Changes to a minibinder against a bacterial histidine kinase

The target is a bacterial histidine kinase, possibly one domain of it: MLTVKDVMVPEVVTISPYSTLREALSMMKERQVKSLVVERQHAHDAYGMLSYRELLDTVVAQEGDVDLLNVYDAATIPAITVNEQLSVRQAAALMSRYHLSRLIVVEGNQLVGLLAMNDILARLMEELT

The starting minibinder: MSEDKKIELVSILFSEEDGKIYVEYEYRIFSPENPEGLSAYFKLILDKKTGKVTIAADNMERVLEVFRILGVSEEEIEELIKKLKKLVQ

All structures and binding effects here come from computation rather than measurement.

Round 1. Problem: Is the L13N, R28F, K86E variant worth pursuing for binding? Solution: Yes, it is predicted to bind far better than the start and becomes the running best. On the binder's first strand, N13 hydrogen-bonds to target T81, where leucine only packed. On the second, F28 rests against target A43 and H44, where arginine just grazed H44, and binder V10 and F30 join it around that histidine. Binder position 86, in the second helix, still only brushes target R97. The new cluster may help, but no change is tested alone.

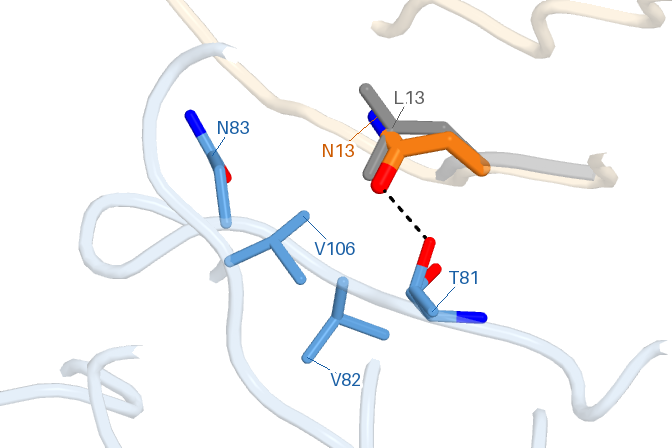
L13N beside target T81, V82, N83 and V106, with the old side chain gray, the new one orange and target residues blue. Only one of the repeated predictions is pictured each time, with dashes for its possible hydrogen bonds; the text follows the consensus of the predictions, so the two can differ.

Round 2. Problem: True or false: with V10R and E17M, predicted binding falls below the running best. Solution: True, by a wide margin. First-strand R10 forms a salt bridge with target D45 and bonds to the H44 backbone, while binder M17 skims target Q85. However, binder F28 leaves target A43 and F30 leaves H44, suggesting that the polar gains cannot repay the lost packing.

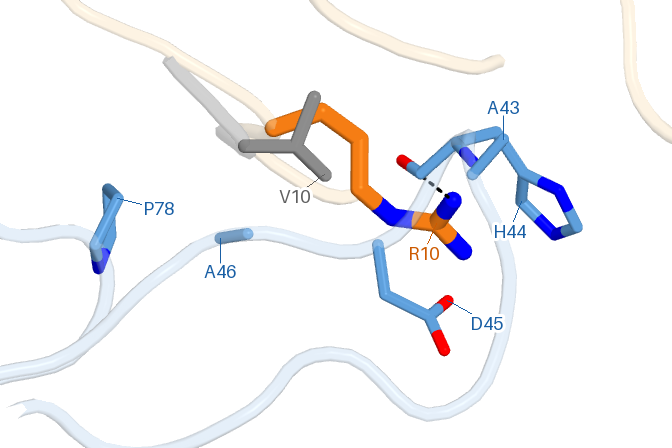
V10R with target A43, H44, D45 and P78.

Round 3. Problem: Relative to the running best, is the F14M, I21N variant a tighter or a looser binder? Solution: Much looser in the prediction, with no reliable placement on the target. First-strand F14 had lain against target I80 and L94, and second-strand I21 against target Q90. Losing the rigid ring or adding a polar amide could each undermine this packing.

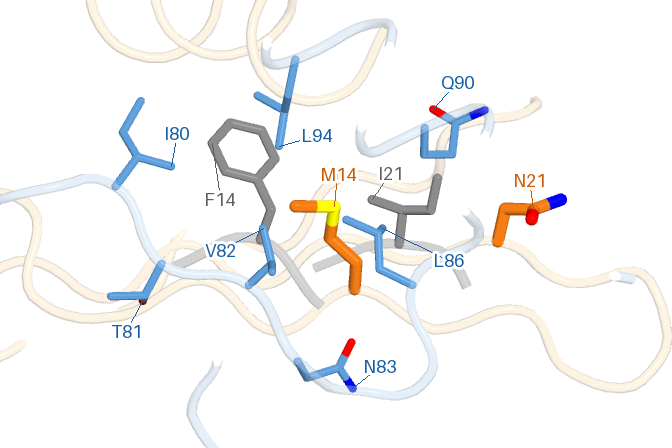
F14M and I21N overlaid on the earlier pose, with target I80, Q90 and L94.

Round 4. Problem: Do S11L and E16K improve complementarity with the target? Solution: No, computed binding worsens greatly, and the binder's position becomes uncertain. On its first strand, S11 had hardly reached target P78, whereas E16 lay against target L86 and bonded to the S87 backbone. Glutamate can accept a hydrogen bond from a backbone amide and lysine cannot, which may contribute.

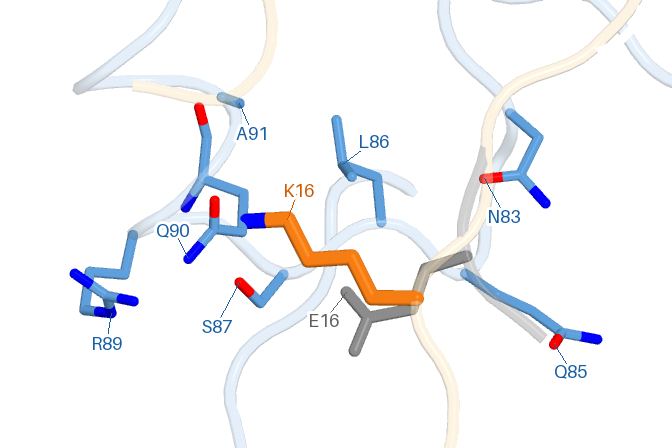
E16K overlaid on the earlier pose, with target N83, L86 and S87.

Round 5. Problem: Which better describes the F28R, S31N, S39T variant: stronger than the running best, or weaker? Solution: It is predicted to be far weaker. The restored R28 only grazes target H44, and binder V10 and F30 lose their packing there too. Binder positions 31 and 39 make no lasting contact before or after, so the missing ring is the likeliest cause.

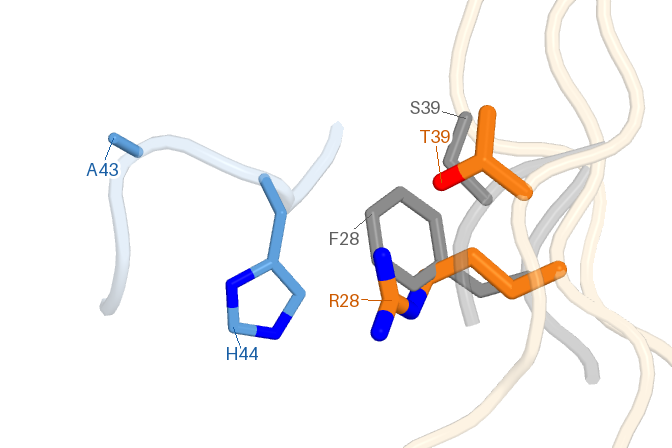
F28R and S39T with target A43 and H44.

Round 6. Problem: Sort the I12N, F14V, E36D variant into a bin: stronger, weaker or no change. Solution: Much weaker, as modelled, with no dependable bound structure. Binder I12 and F14 had covered target I80 while their backbones paired with the target's at T81 and N83. Polar asparagine and small valine probably support that pairing poorly. Binder E36, in a loop, had only brushed target H44.

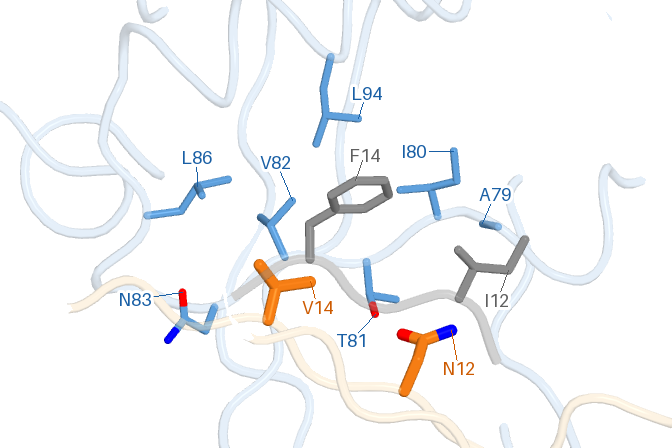
F14V and I12N overlaid on the earlier pose, with target I80, T81 and L94.

Round 7. Problem: Is the N13Q, F14Q, E17R variant worth pursuing? Solution: No, it is expected to bind far worse and cannot be placed reliably. Binder N13 had bonded to target T81, and binder E17 had no stable partner. Suspicion falls on F14Q, which offers a polar amide to the hydrophobic target residues I80 and L94.

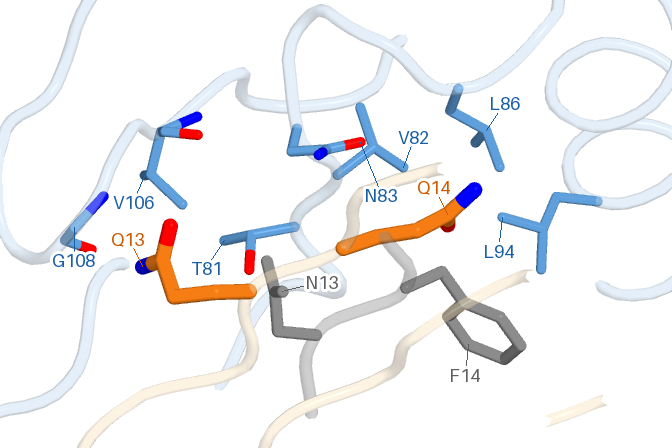
F14Q and N13Q overlaid on the earlier pose, with target T81, N83 and L94.

Round 8. Problem: True or false: with I21L, predicted binding falls below the running best. Solution: False; predicted binding improves, and I21L is carried forward. Second-strand L21 only lightly touches target L86 and Q90, where isoleucine packed against Q90. Elsewhere, binder E16 gains a hydrogen bond to target S87, and binder E86 settles against target R97. Leucine's different branching may therefore help indirectly.

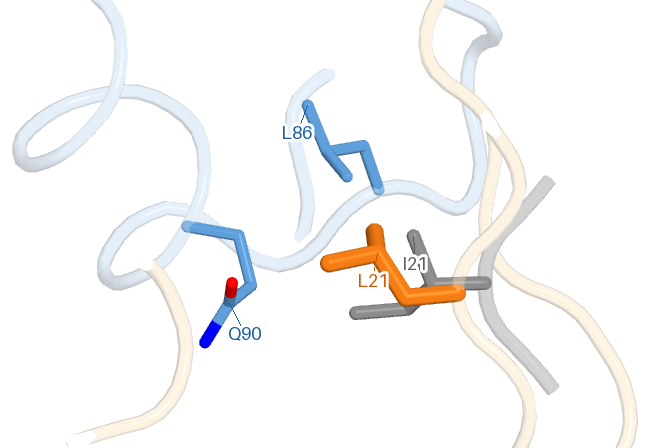
I21L with target L86 and Q90.

Round 9. Problem: Is the N13D, E16R, E86Q variant tighter or looser than the running best? Solution: Far looser by prediction, with no clear binding mode. Binder N13 had bonded to target T81 and V82, binder E16 to target S87, and binder E86 had a salt bridge with target R97. Every change alters a charge, and any could upset these polar contacts.

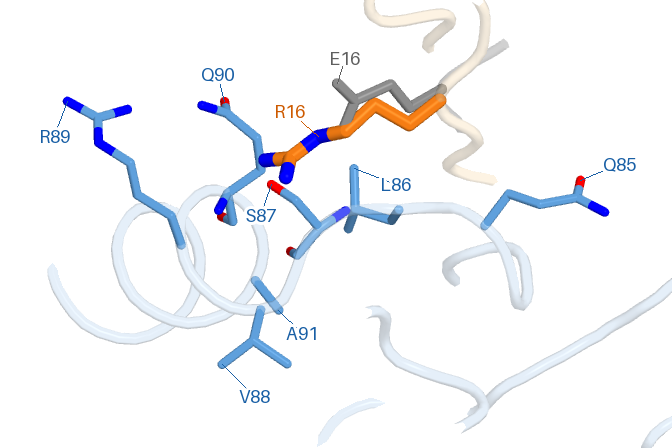
E16R overlaid on the earlier pose, with target L86, S87 and R89.

Round 10. Problem: Do V10L and F14Q improve the fit at the interface? Solution: No, modelled binding drops steeply and the complex is uncertain. Binder V10 had rested on target H44 and D45, and binder F14 on target I80, L94 and Y98. Leucine keeps position 10 hydrophobic, so exchanging the ring for glutamine seems the greater disturbance.

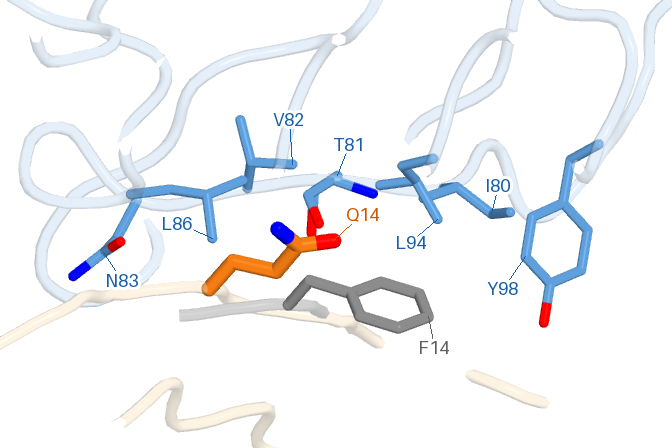
F14Q overlaid on the earlier pose, with target I80, L94 and Y98.

Round 11. Problem: Which describes the E8K, L9I variant: a stronger binder or a weaker one? Solution: A stronger one in the prediction, and it becomes the running best. First-strand E8 had no lasting contact, but K8 lies against target H44, hydrogen-bonds to it and forms a salt bridge with D45. Binder I9 meets target P78 as leucine did. The charge match plausibly explains the gain, although binder E86 loses its salt bridge to target R97.

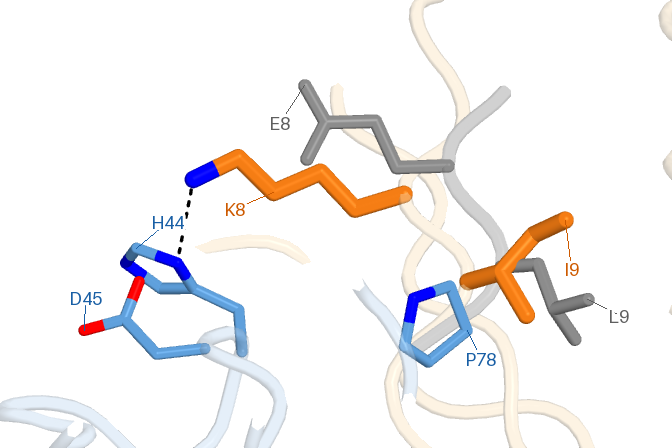
L9I and E8K with target H44, D45 and P78.

Round 12. Problem: Sort I12R into a bin: stronger, weaker or no change. Solution: Far weaker, as computed, with no trustworthy placement. Binder I12 had packed against target I80 and paired its backbone with target T81. This change stands alone, so the loss belongs to it. A long, charged side chain probably cannot settle on that hydrophobic surface.

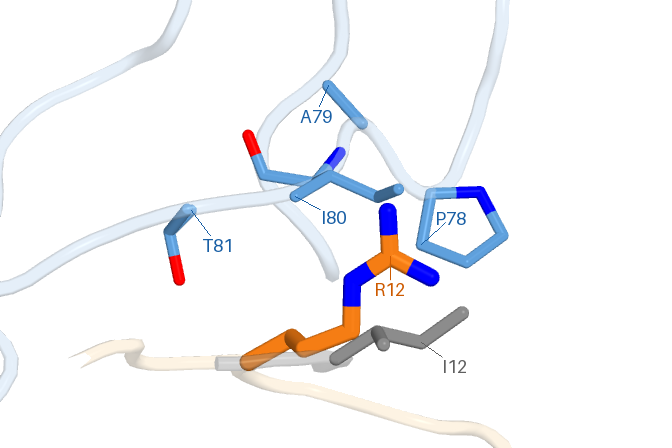
I12R overlaid on the earlier pose, with target P78, A79, I80 and T81.

Round 13. Problem: Is N13Q worth pursuing? Solution: Not for binding, which is predicted to stay about the same, so N13 remains. The longer amide trades the hydrogen bond to target T81 for bonds to the backbone of target V82 and V106, and lies along T81 and V82. This tolerance strengthens the suspicion of F14Q in round 7.

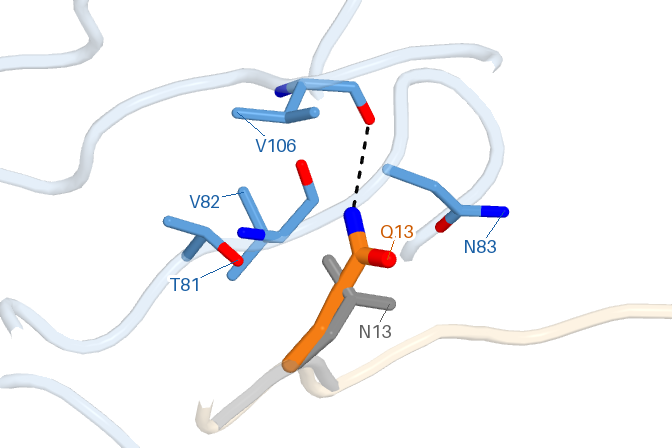
N13Q with target T81, V82, N83 and V106.

Round 14. Problem: True or false: with S15A, predicted binding falls below the running best. Solution: False; it is expected to bind about as well, and S15 stays. Either side chain on the first strand rests against target N83, so the hydroxyl appears dispensable. Added contacts from binder N13 to target T81 and V82 bring no evident benefit.

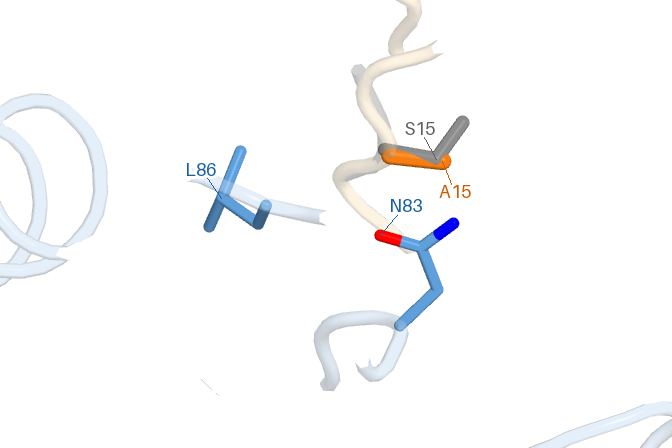
S15A with target N83 and L86.

Round 15. Problem: Is the I12V, F14N variant tighter or looser than the running best? Solution: Much looser, as modelled, and its bound position is unresolved. Both binder side chains that covered target I80 shrink, and the one that reached target L94 turns polar. Too little hydrophobic contact may remain to support the backbone pairing.

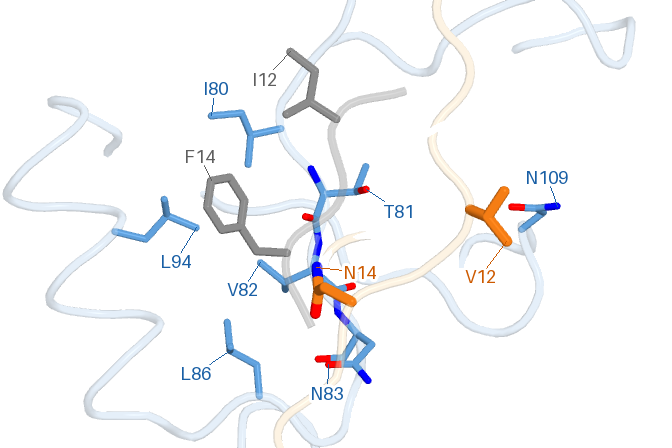
F14N and I12V overlaid on the earlier pose, with target I80, T81 and L94.

Round 16. Problem: Do L21V and V88F improve complementarity? Solution: No, predicted binding is far worse. In the binder's second helix, F88 presses on target Q90 and L94, where valine only skimmed Q90. Meanwhile binder V21 no longer reaches target L86, and binder E16 loses the bond to target S87 that arrived with I21L. Crowding or that lost bond may matter, but the contacts do not fully explain so large a drop.

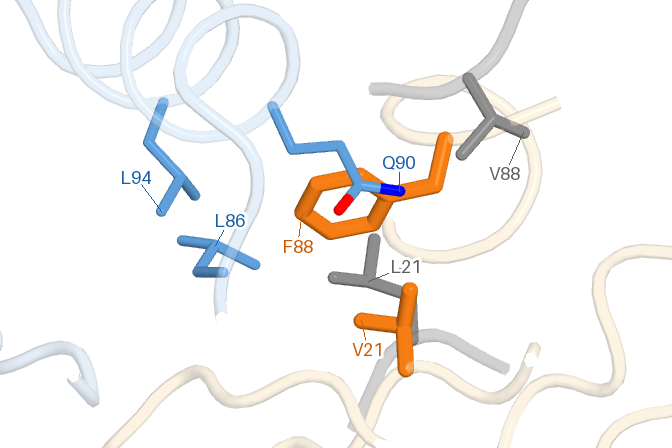
V88F and L21V with target L86, Q90 and L94.

Round 17. Problem: Which describes the N13T, F14I, E86W variant: stronger or weaker? Solution: Weaker, by prediction. Binder T13 still bonds to target T81, and binder W86 lies against target R97. Binder I14 preserves the backbone pairing and the contact with target L94, but meets target L86 instead of I80. Isoleucine may be a partial substitute for the ring, though the other changes cloud the comparison.

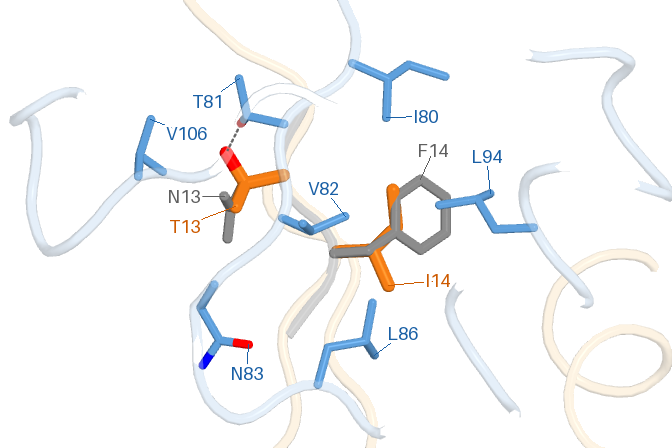
F14I and N13T with target I80, T81, L86 and L94.

Round 18. Problem: Sort the K8Q, N13Y variant into a bin: stronger, weaker or no change. Solution: Essentially no change in computed binding, so the running best stands. Binder Q8 bonds to the backbone of target H44 but lacks the salt bridge to D45. Binder Y13 spreads over target T81, V82, N83 and V106. A loss and a gain may cancel, or both may be small.

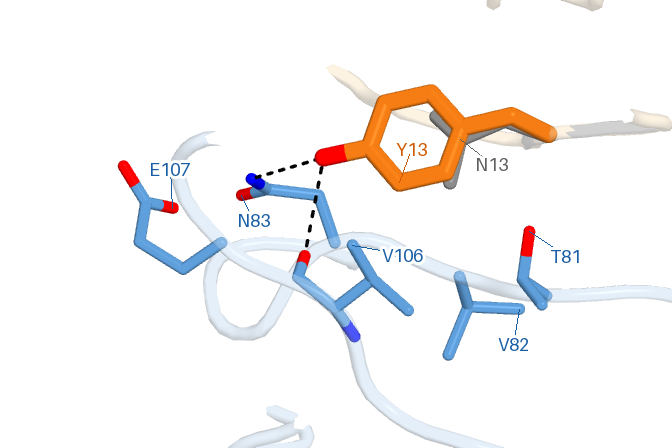
N13Y with target T81, V82, N83 and V106.

Round 19. Problem: Is the F14V, L21N variant worth pursuing? Solution: No, it is predicted to bind far worse, with no convincing bound arrangement. Valine is probably too short to span target I80 and L94 as F14 did, and asparagine puts a polar group where leucine brushed target L86 and Q90. Their effects cannot be separated.

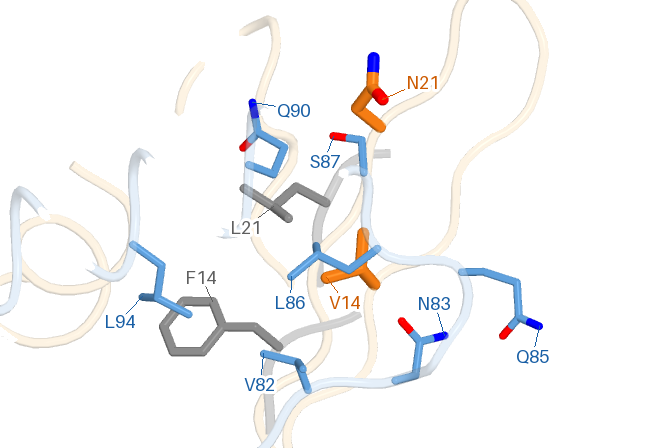
F14V and L21N overlaid on the earlier pose, with target L86, Q90 and L94.

The best design overall comes from round 11, carries E8K, L9I, L13N, I21L, R28F and K86E, and is predicted to bind far better than the start: MSEDKKIKIVSINFSEEDGKLYVEYEYFIFSPENPEGLSAYFKLILDKKTGKVTIAADNMERVLEVFRILGVSEEEIEELIKKLKELVQ

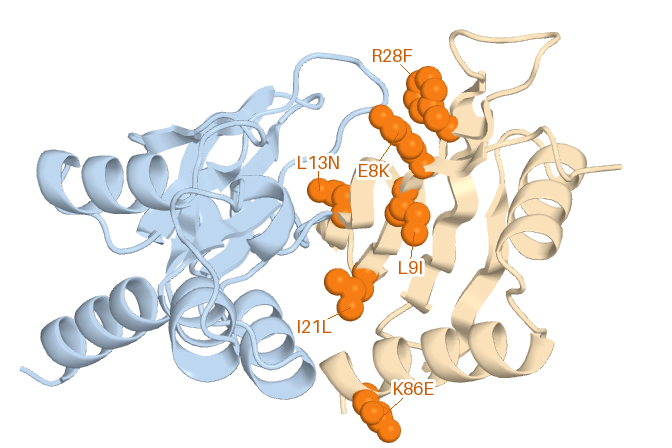
The final complex, with the target pale blue, the binder pale orange and side chains that differ from the start as orange spheres.

The predictions favor a binder strand that pairs its backbone with target T81 and N83, supported by hydrophobic side chains: isoleucine at binder position 12 against target I80, and phenylalanine at 14 across target I80 and L94. They disfavor arginine at 12. Every variant replacing F14 also fares worse, though each carries other changes.

Around target H44 and D45, the favored binder has an aromatic ring at 28, flanked by V10 and F30, and a lysine at 8. At the strand's other end it keeps glutamate at 16 to bond with target S87, with leucine at 21 nearby. Binder I9 on target P78 and binder L87 on target A93, L94, R97 and Y98 add further packing, though L87 is never varied.

Binder position 13 accepts either amide, and 15 accepts serine or alanine. Designs with a positive charge at 10, 16 or 28, asparagine or valine at 21, or phenylalanine at 88 are disfavored, although that evidence comes from combined changes. Overall, the predictions favor preserving the hydrophobic packing and backbone pairing over adding contacts at their expense.